Side-chain swaps in a 72-residue minibinder against a GFA family protein from Cohaesibacter

The target is a GFA family protein from Cohaesibacter; the sequence used here may be one domain of it.

Target sequence: MKEDQRERLSGTCLCGAVAFGVSGTIAGFYLCHCHRCQKASGSAHGANLFIKDGAVDWLSGQEHVKSYQLPDSNNARSFCSCCGSPLPHFHEAIGQWQIPAGSLDTPITRAPDAQIFVASRPDWSEKRDTVRCFDALPE

The starting design is a minibinder of three helices followed by a short loop tail.

Starting binder sequence: NRHLTPEEKIQRMMREASRESRKLPFEEARALWEERIAELAPELGLSAEEVADIRQLMIYLWLSNATYDDDR

Modelled complex:
């Protein structure tokens, strides 16, 4: 059995008030289409890395990191109180950091390990392969 | 039953175990998943890497609390 490679990543929120570094082993990378992930992301799915044996170093702005626990569930997330951007969250029960993929400024070279809850996809997201594409929006 | 692919058997185990464990504390949920994986893995010849992947998916399903009951 091969040992997983440790990663060193970094990211920021949209407004720049929060900056962080991440170290550890990627345990999983998932695109999740469940309704809670749709609500939390405002999109068709969430995209999160799970880090085991690791740490998040809040380089700046830690006082702006807030968390929300969905009542009566194991579901929780963190975000920037200044701009709302999703941020890393530590799940104490499982001992892993959940890292929103879009919060990272460093490249993620690993492809997602799975798409989860695809039966919950909104109808509008199923047709995106047929939608017109532009390299950039025209002015 | 005899027509299920290996992938379909894994998905069925994950769905059933997720539903049974969603209200359990993590340690109890993990114990349940390990029992189900131990039963299925030899039947399908799963590698240690494949078993590790299934474990992580089960952890995520437990955190997500989404598919086995969408009525909140």
């Amino acid at each position: 059995m091969k040992e997983d490679q440790r990663e060193r990543l970094s990211g920021t929120c949209l407004c720049g008030a929060v900056a962080f570094g991440v170290s550890g082993t990627i345990a999983g990378f998932y695109l999740c289409h469940c309704h809670r992930c749709q609500k939390a992301s405002g999109s068709a799915h969430g995209a999160n890395l799970f880090i085991k044996d690791g740490a998040v170093d809040w380089l700046s702005g830690q006082e702006h990191v807030k968390s929300y626990q969905l009542p009566d569930s194991n579901n929780a997330r963190s975000f920037c109180s200044c701009c709302g951007s999703p941020l890393p969250h530590f799940h104490e029960a499982i001992g892993q950091w959940q890292i929103p993929a879009g919060s990272l400024d460093t490249p993620i070279t690993r492809a997602p390990d799975a798409q989860i809850f695809v039966a919950s996809r909104p109808d509008w997201s199923e047709k995106r392969d047929t939608v017109r594409c532009f390299d950039a929006l025209p002015e | 039953n005899r027509h299920l692919t290996p992938e379909e058997k894994i998905q069925r185990m994950m769905r059933e175990a997720s539903r049974e464990s969603r209200k359990l504390p993590f340690e109890e949920a993990r114990a349940l998943w390990e029992e189900r994986i131990a039963e299925l893995a030899p039947e399908l010849g799963l590698s240690a890497e494949e078993v590790a992947d299934i474990r992580q998916l089960m952890i995520y399903l437990w955190l997500s609390n989404a598919t086995y009951d969408d009525d909140r």

The third helix of the binder supplies most of the interface. Its Gln56 packs on target Ala27 and Tyr30 and hydrogen-bonds to target Gln96, while Leu57 and Tyr60 cover Tyr30 and Ile116, with Tyr60 also reaching Cys32 and Phe50. Further along, Ile59 and Trp62 meet target Ile94, Leu61 rests on Phe117, and Leu63 sits among Phe50, His91 and Ile94. Phe26, on the second helix, adds contact with target Ala93 and Ile94, and Asn65 begins the tail beside target Arg36 and Ser73. All structures and outcomes below are computed by a structure prediction model, and none has been tested in the laboratory. Each design modifies the template, meaning the best design so far, and replaces it only if it is predicted to bind better.

The first design carries Asp53→Gly + Leu63→Gln + Thr67→Leu. In the template, Leu63 packs on target Phe50, His91 and Ile94, and its backbone pairs with that of target Asn75. Asp53 only grazes target Tyr30, and Thr67, in the tail, only grazes Phe117. Once the triple variant is considered, binding to the target is expected to stay about level with the template, which is kept. Gln63 retains the backbone pairing and the contact with His91 and Ile94, loses Phe50, and gains hydrogen bonds to His91 and to the backbone of Asn74. These polar bonds may offset the lost hydrophobic contact.

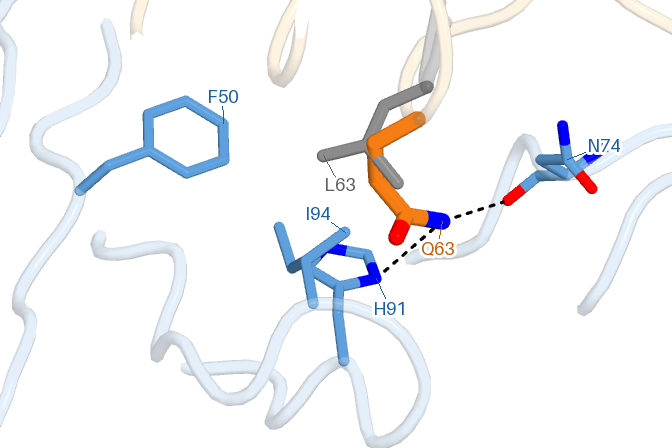
Close-up of Leu63→Gln with target residues Phe50, Asn74, His91 and Ile94; the old side chain is gray, the new one orange and the target's residues blue. These views use one predicted model apiece and draw its polar contacts as dashes; the text follows the consensus of the predictions, so the two can differ.

The next design combines Phe26→Val + Ala48→Leu + Leu63→Gly. Phe26 packs on target Ala93 and Ile94, Ala48 lightly touches target Met1 from the third helix, and Leu63 fills its place by Phe50, His91 and Ile94. When the three swaps are introduced, the complex is predicted to be weaker, and the template stands. Val26 makes only slight contact with Ala93 and Ile94, Gly63 does little more than brush Asn74 and Asn75, and Leu48 finds no lasting partner. The likely cause is lost hydrophobic surface at 26, at 63, or at both.

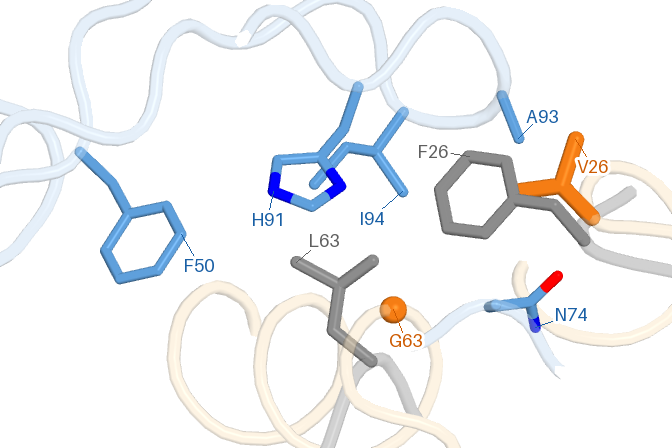
Close-up of Leu63→Gly and Phe26→Val with target residues Phe50, Asn74, His91, Ala93 and Ile94.

Another design tests Arg22→Lys + Asp53→Ile + Asn65→Arg. Arg22, on the first helix, lightly touches target Asn74, and Asp53 does the same to Tyr30. Asn65 packs on target Ser73, and its backbone hydrogen-bonds to target Arg36. Relative to the template, this variant is predicted to bind worse, so it is set aside. Lys22 gains a backbone hydrogen bond to Asn74 and Ile53 changes little, but Arg65 is left with only faint contacts and no hydrogen bond. One plausible reason is repulsion between the binder's new arginine and the target's Arg36, both positively charged.

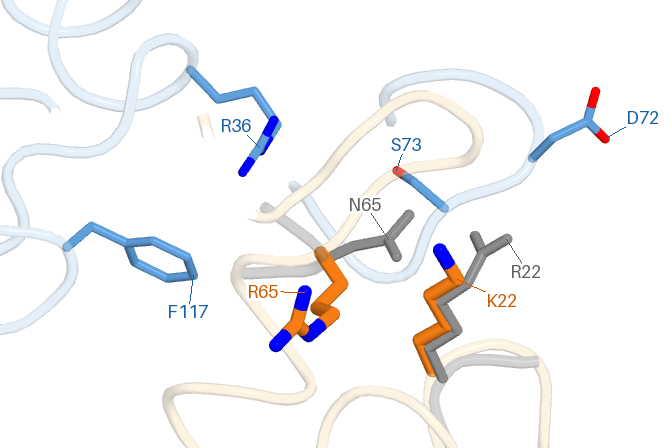
Close-up of Asn65→Arg and Arg22→Lys with target residues Arg36, Asp72, Ser73 and Phe117.

A four-part design follows: Ala48→Ser + Gln56→Val + Leu63→Phe + Asp70→Glu. Gln56 packs on target Ala27 and Tyr30 and hydrogen-bonds to Gln96, Leu63 holds its usual hydrophobic contacts, and Ala48 and Asp70 lightly touch target Met1 and Ser120. With these swaps in place, binding is predicted to be far weaker than for the template, which remains. The model finds no placement it can trust, so no new contacts can be read. Valine cannot replace glutamine's hydrogen bond to Gln96, which may be part of the problem.

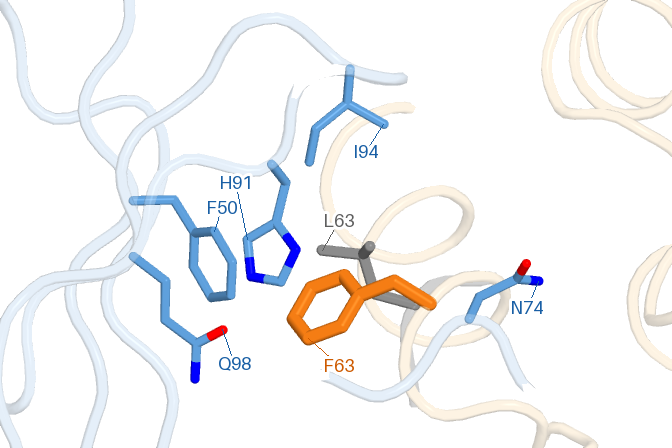
Close-up of Leu63→Phe with target residues Phe50, Asn74, His91, Ile94 and Gln98.

The following design brings together Gln56→Phe + Tyr60→Leu + Leu63→Tyr + Ser64→Glu. Besides the contacts of Gln56 and Leu63 already described, it alters Tyr60, which packs on target Tyr30, Cys32, Phe50 and Ile116, and Ser64, which lightly touches Arg36, Asn75 and Phe117. Once this variant is considered, binding is expected to decrease sharply relative to the template, and nothing is carried forward. Again the predicted placement is too uncertain to interpret. Phenylalanine at 56 also lacks a side chain able to hydrogen-bond to Gln96, but the four swaps cannot be separated.

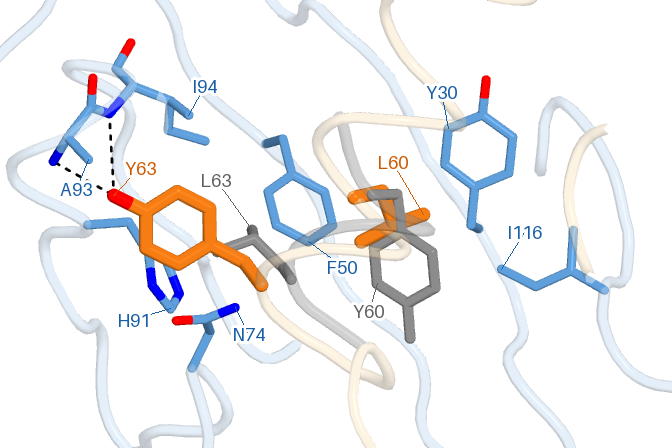
Close-up of Leu63→Tyr and Tyr60→Leu with target residues Tyr30, Phe50, Asn74, His91, Ala93, Ile94 and Ile116.

Next comes Phe26→Leu + Ala48→Phe + Leu63→Thr + Thr67→Tyr. Phe26 and Leu63 are the substantial hydrophobic contacts here; Ala48 and Thr67 only skim target Met1 and Phe117. When the four swaps are introduced, the complex is predicted to be weaker, and the template is unchanged. Leu26 keeps Ile94 but loses Ala93, and Thr63 keeps His91, Ile94 and the backbone pairing but loses Phe50. Phe48 has no steady contact, and Tyr67 still only skims Phe117. Elsewhere, binder Asp69 forms a salt bridge with target Arg36 and Asp70 packs on His35. These gains apparently do not repay the hydrophobic contact lost at 26 and 63.

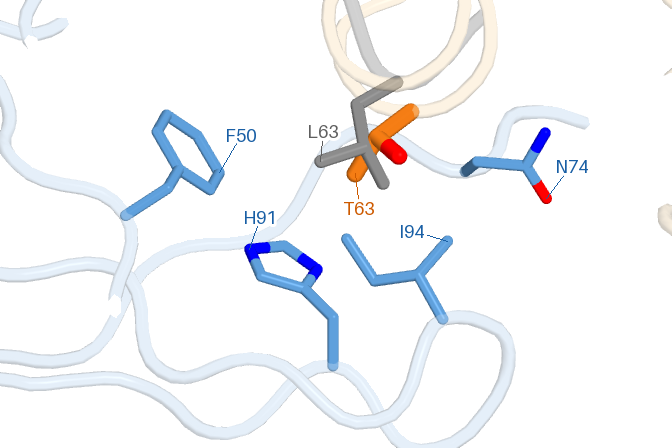
Close-up of Leu63→Thr with target residues Phe50, Asn74, His91 and Ile94.

A further design has Gln56→Lys + Leu63→Phe + Thr67→Ala. The glutamine's bond to target Gln96 and the leucine's hydrophobic contacts are both at stake, along with the light touch of Thr67 on Phe117. Relative to the template, this variant is predicted to bind much worse and is dropped. Lys56 merely grazes Ala27 and Tyr30, whereas Phe63 still reaches Phe50, His91 and Ile94 and adds Asn74. The whole binder shifts: Tyr60 turns to Gln96 and leaves Cys32 and Ile116, and Phe26 loses Ala93. The charge of Lys56 may suit this spot less well than neutral glutamine, though the larger Phe63 could equally contribute.

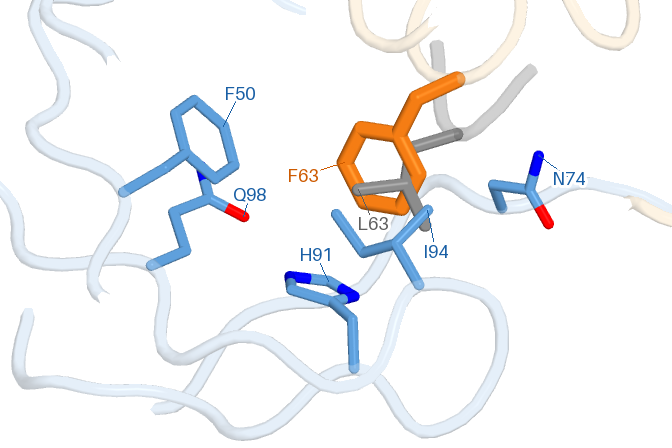
Close-up of Leu63→Phe with target residues Phe50, Asn74, His91, Ile94 and Gln98.

Attention moves to the tail with Met14→Val + Arg55→Lys + Ser64→Gly + Ala66→Pro. Met14 and Arg55 have no steady contact with the target. Ser64 lightly touches target Arg36, Asn75 and Phe117, and Ala66 lightly touches Arg36 and Phe117. With the four swaps in place, binding is predicted to be about the same as for the template, which stays. The backbone of Gly64 now hydrogen-bonds to Arg36, Pro66 packs on Cys34 and Phe117, and the backbone of Leu57 bonds to Tyr30. The contacts do not explain why these additions bring no predicted benefit.

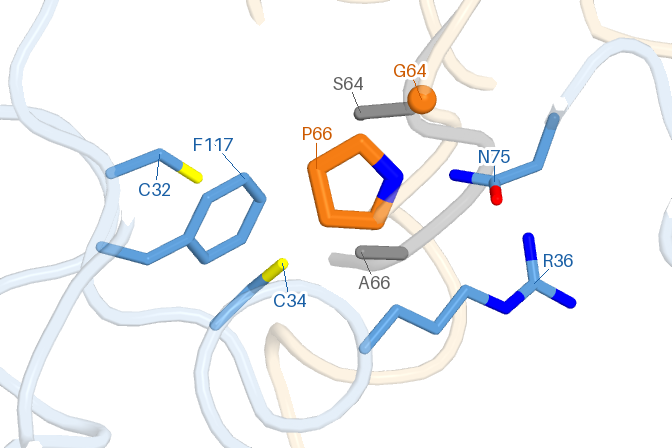
Close-up of Ser64→Gly and Ala66→Pro with target residues Cys32, Cys34, Arg36, Asn75 and Phe117.

The tail is also altered in Pro42→Gly + Ser64→Asn + Thr67→Asp. Pro42, on the second helix, has no steady contact with the target, and Ser64 and Thr67 make only light ones. Once this variant is considered, binding is expected to stay about level with the template, and no swap is kept. Asn64 hydrogen-bonds to target Asn75, Asp67 still only grazes Phe117, and the backbone of Arg22 bonds to Asn74. The replaced side chains contributed little to begin with, which fits the small effect.

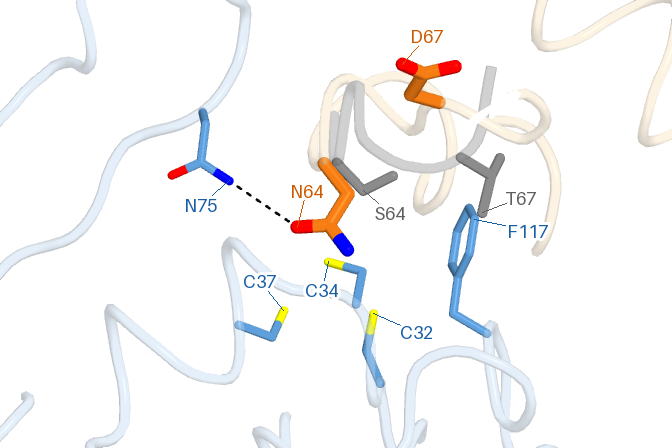
Close-up of Ser64→Asn and Thr67→Asp with target residues Cys32, Cys34, Cys37, Asn75 and Phe117.

Two leucines shrink in Leu61→Ala + Leu63→Gly + Asp69→Ser. Leu61 packs on target Phe117, Leu63 packs on Phe50, His91 and Ile94, and Asp69 has no steady contact. When these swaps are introduced, the complex is predicted to be far weaker, and the template holds. Ala61 still reaches Phe117, but Gly63 only brushes Asn74 and Asn75, and Ser69 adds nothing. The loss of hydrophobic bulk probably matters, with the shares of 61 and 63 unresolved.

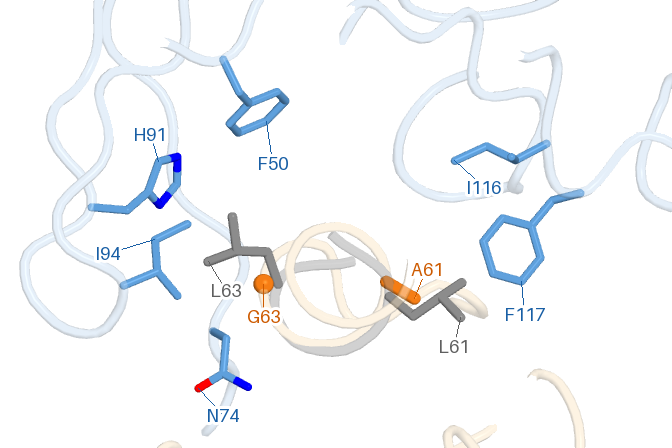
Close-up of Leu63→Gly and Leu61→Ala with target residues Phe50, Asn74, His91, Ile94, Ile116 and Phe117.

Three positions on the third helix change in Gln56→Val + Ile59→Val + Trp62→Met. Gln56 bonds to target Gln96, Ile59 packs on Ile94, and Trp62 packs on Asn74, Ala93 and Ile94 while its backbone bonds to Asn74. Relative to the template, this variant is predicted to bind much worse, so all three residues revert. No trustworthy placement emerges, and the new contacts are unknown. The combination removes both a polar side chain and a large aromatic one, either of which could be important.

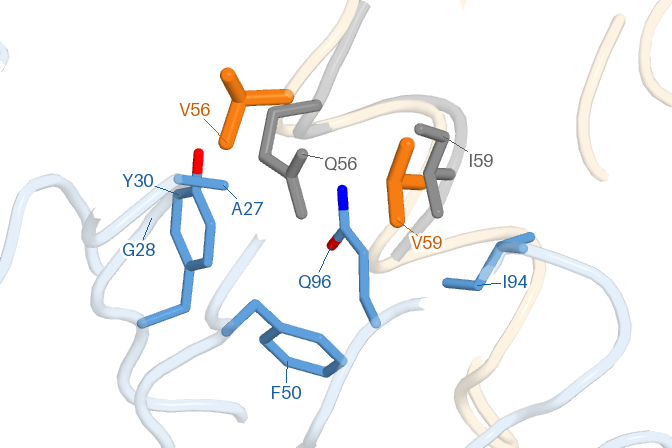
Close-up of Gln56→Val and Ile59→Val with target residues Ala27, Gly28, Tyr30, Phe50, Ile94 and Gln96.

Trp62 is altered again in Ala48→Phe + Trp62→Gln + Asp70→Leu, alongside two residues that only lightly touch target Met1 and Ser120. With these swaps in place, binding is predicted to be much weaker than for the template, which persists. Gln62 keeps the backbone bond to Asn74 but none of the packing on Asn74, Ala93 and Ile94. Phe48 and Leu70 have no steady contact, although Tyr60 gains a hydrogen bond to the target's Asn48. Loss of the broad aromatic side chain is the likeliest explanation.

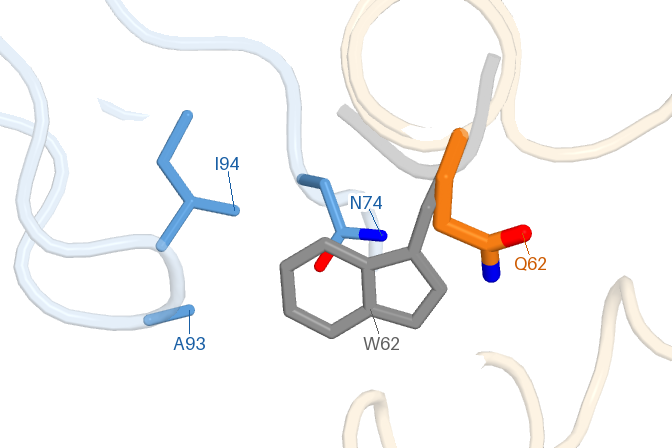
Close-up of Trp62→Gln with target residues Asn74, Ala93 and Ile94.

The next combination is Glu49→Ala + Leu63→Val + Ala66→Pro + Thr67→Asp. Glu49 has no steady contact, Leu63 has its familiar hydrophobic neighbors, and Ala66 and Thr67 touch the target lightly. Once this variant is considered, binding is expected to increase relative to the template, and all four swaps are carried forward. Val63 keeps His91, Ile94 and the backbone pairing with Asn75 while giving up Phe50. Pro66 packs on Cys34 and Phe117, Asp67 lightly touches Arg36, and Tyr68 now packs on Phe117. The opposite charges of Asp67 and Arg36 may help, but no single swap can be credited.

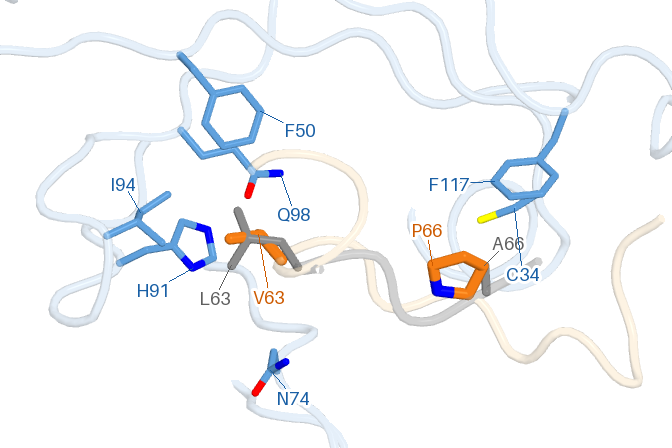
Close-up of Leu63→Val and Ala66→Pro with target residues Cys34, Phe50, Asn74, His91, Ile94, Gln98 and Phe117.

On this new template, the next design adds Leu40→Ile + Asn65→Pro + Tyr68→Glu. Leu40 has no steady contact with the target. Asn65 bonds through its backbone to target Arg36, hydrogen-bonds to Ser73 and packs on Ser73 and Asn74, while Tyr68 packs on Phe117. When the three swaps are introduced, the complex is predicted to be tighter, and this design becomes the template. Pro65 keeps the backbone bond to Arg36 and packs on Asn75; Glu68 has no steady contact. The side chain of Lys23 now bonds to the backbone of Asp72, and that of Asp70 to the backbone of His35. These new polar bonds may outweigh the contacts lost at 65 and 68.

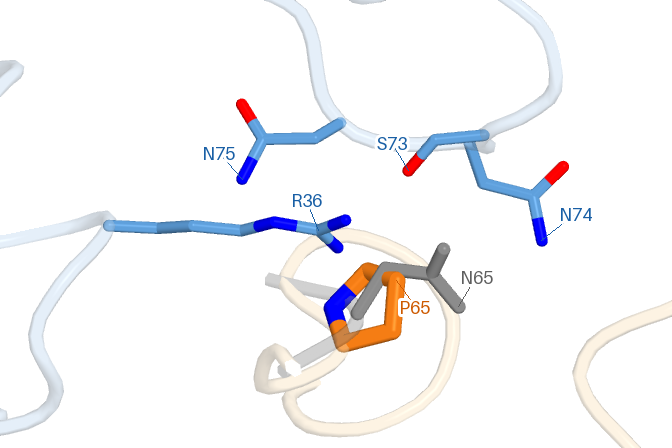
Close-up of Asn65→Pro with target residues Arg36, Ser73, Asn74 and Asn75.

Three central residues change together in Gln56→Tyr + Tyr60→Val + Trp62→Tyr. As before, Gln56 bonds to target Gln96, Tyr60 covers Tyr30, Cys32, Phe50 and Ile116, and Trp62 covers Asn74, Ala93 and Ile94. Relative to the template, this variant is predicted to bind worse and is not kept. Tyr56 preserves the bond to Gln96 and packs on Ala27, Gly28 and Phe50. Val60, however, loses Cys32 and Ile116, and Tyr62 loses Ala93. The smaller side chains at 60 and 62 probably cover too little of the target.

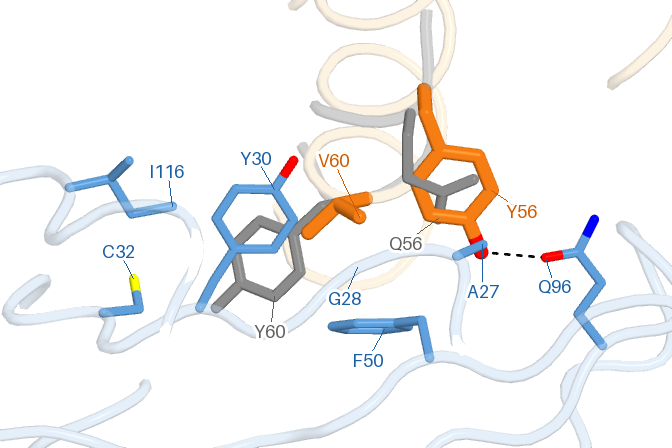
Close-up of Gln56→Tyr and Tyr60→Val with target residues Ala27, Gly28, Tyr30, Cys32, Phe50, Gln96 and Ile116.

Another design carries Glu39→Lys + Pro42→Gly + Ser64→Asn. Glu39 and Pro42 have no steady contact with the target, and Ser64 only lightly touches Asn75. With these swaps in place, binding is predicted to be about the same as for the template, which is retained. Asn64 gains a hydrogen bond to target Gln98. That single polar bond, at a lightly used position, seems to add little.

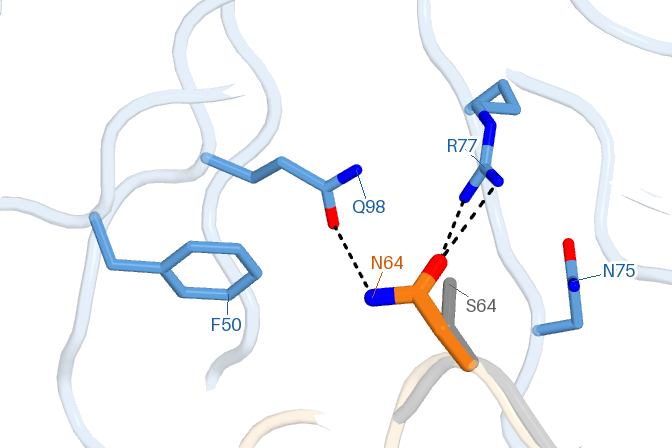
Close-up of Ser64→Asn with target residues Phe50, Asn75, Arg77 and Gln98.

The best design overall is therefore the one that gained Leu40→Ile + Asn65→Pro + Tyr68→Glu on top of Glu49→Ala + Leu63→Val + Ala66→Pro + Thr67→Asp. It is predicted to bind far better than the starting design.

Final binder sequence: NRHLTPEEKIQRMMREASRESRKLPFEEARALWEERIAEIAPELGLSAAEVADIRQLMIYLWVSPPDEDDDR

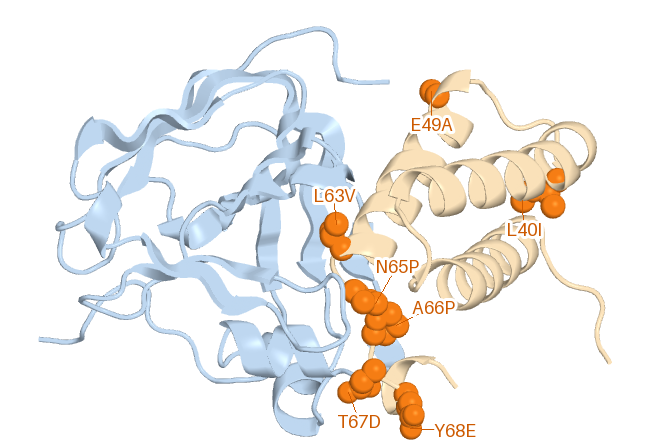
The whole final complex, with the target pale blue, the binder pale orange, and the side chains that differ from the start shown as orange spheres.

Taken together, the predictions favor a binder whose third helix presents a polar side chain at 56 and mostly hydrophobic ones after it. Glutamine suits 56, where it bonds to target Gln96; designs with valine, phenylalanine or lysine there are all predicted to bind far worse, and tyrosine, which keeps the bond, still appears in a design predicted to be weaker. Large aromatic residues are favored at 60 and 62: tyrosine over the target's Tyr30, Cys32, Phe50 and Ile116, and tryptophan against Asn74, Ala93 and Ile94. Phenylalanine at 26 and leucine at 61 also look worth keeping, since every design that shrinks them is predicted to be weaker. Position 63 follows no simple rule of size. Valine belongs to the best design and glutamine is tolerated, whereas glycine, threonine, phenylalanine and tyrosine occur only in designs predicted to be weaker, always with other swaps. In the tail, proline at 65 and 66 and aspartate at 67 are compatible with the best predicted binding, and aspartate at 70 reaches His35 and Ser120. An added positive charge beside target Arg36 is probably best avoided, while position 64 accepts glycine or asparagine with little predicted effect. Because the swaps were made in groups, these preferences are inferences about each position, not isolated effects.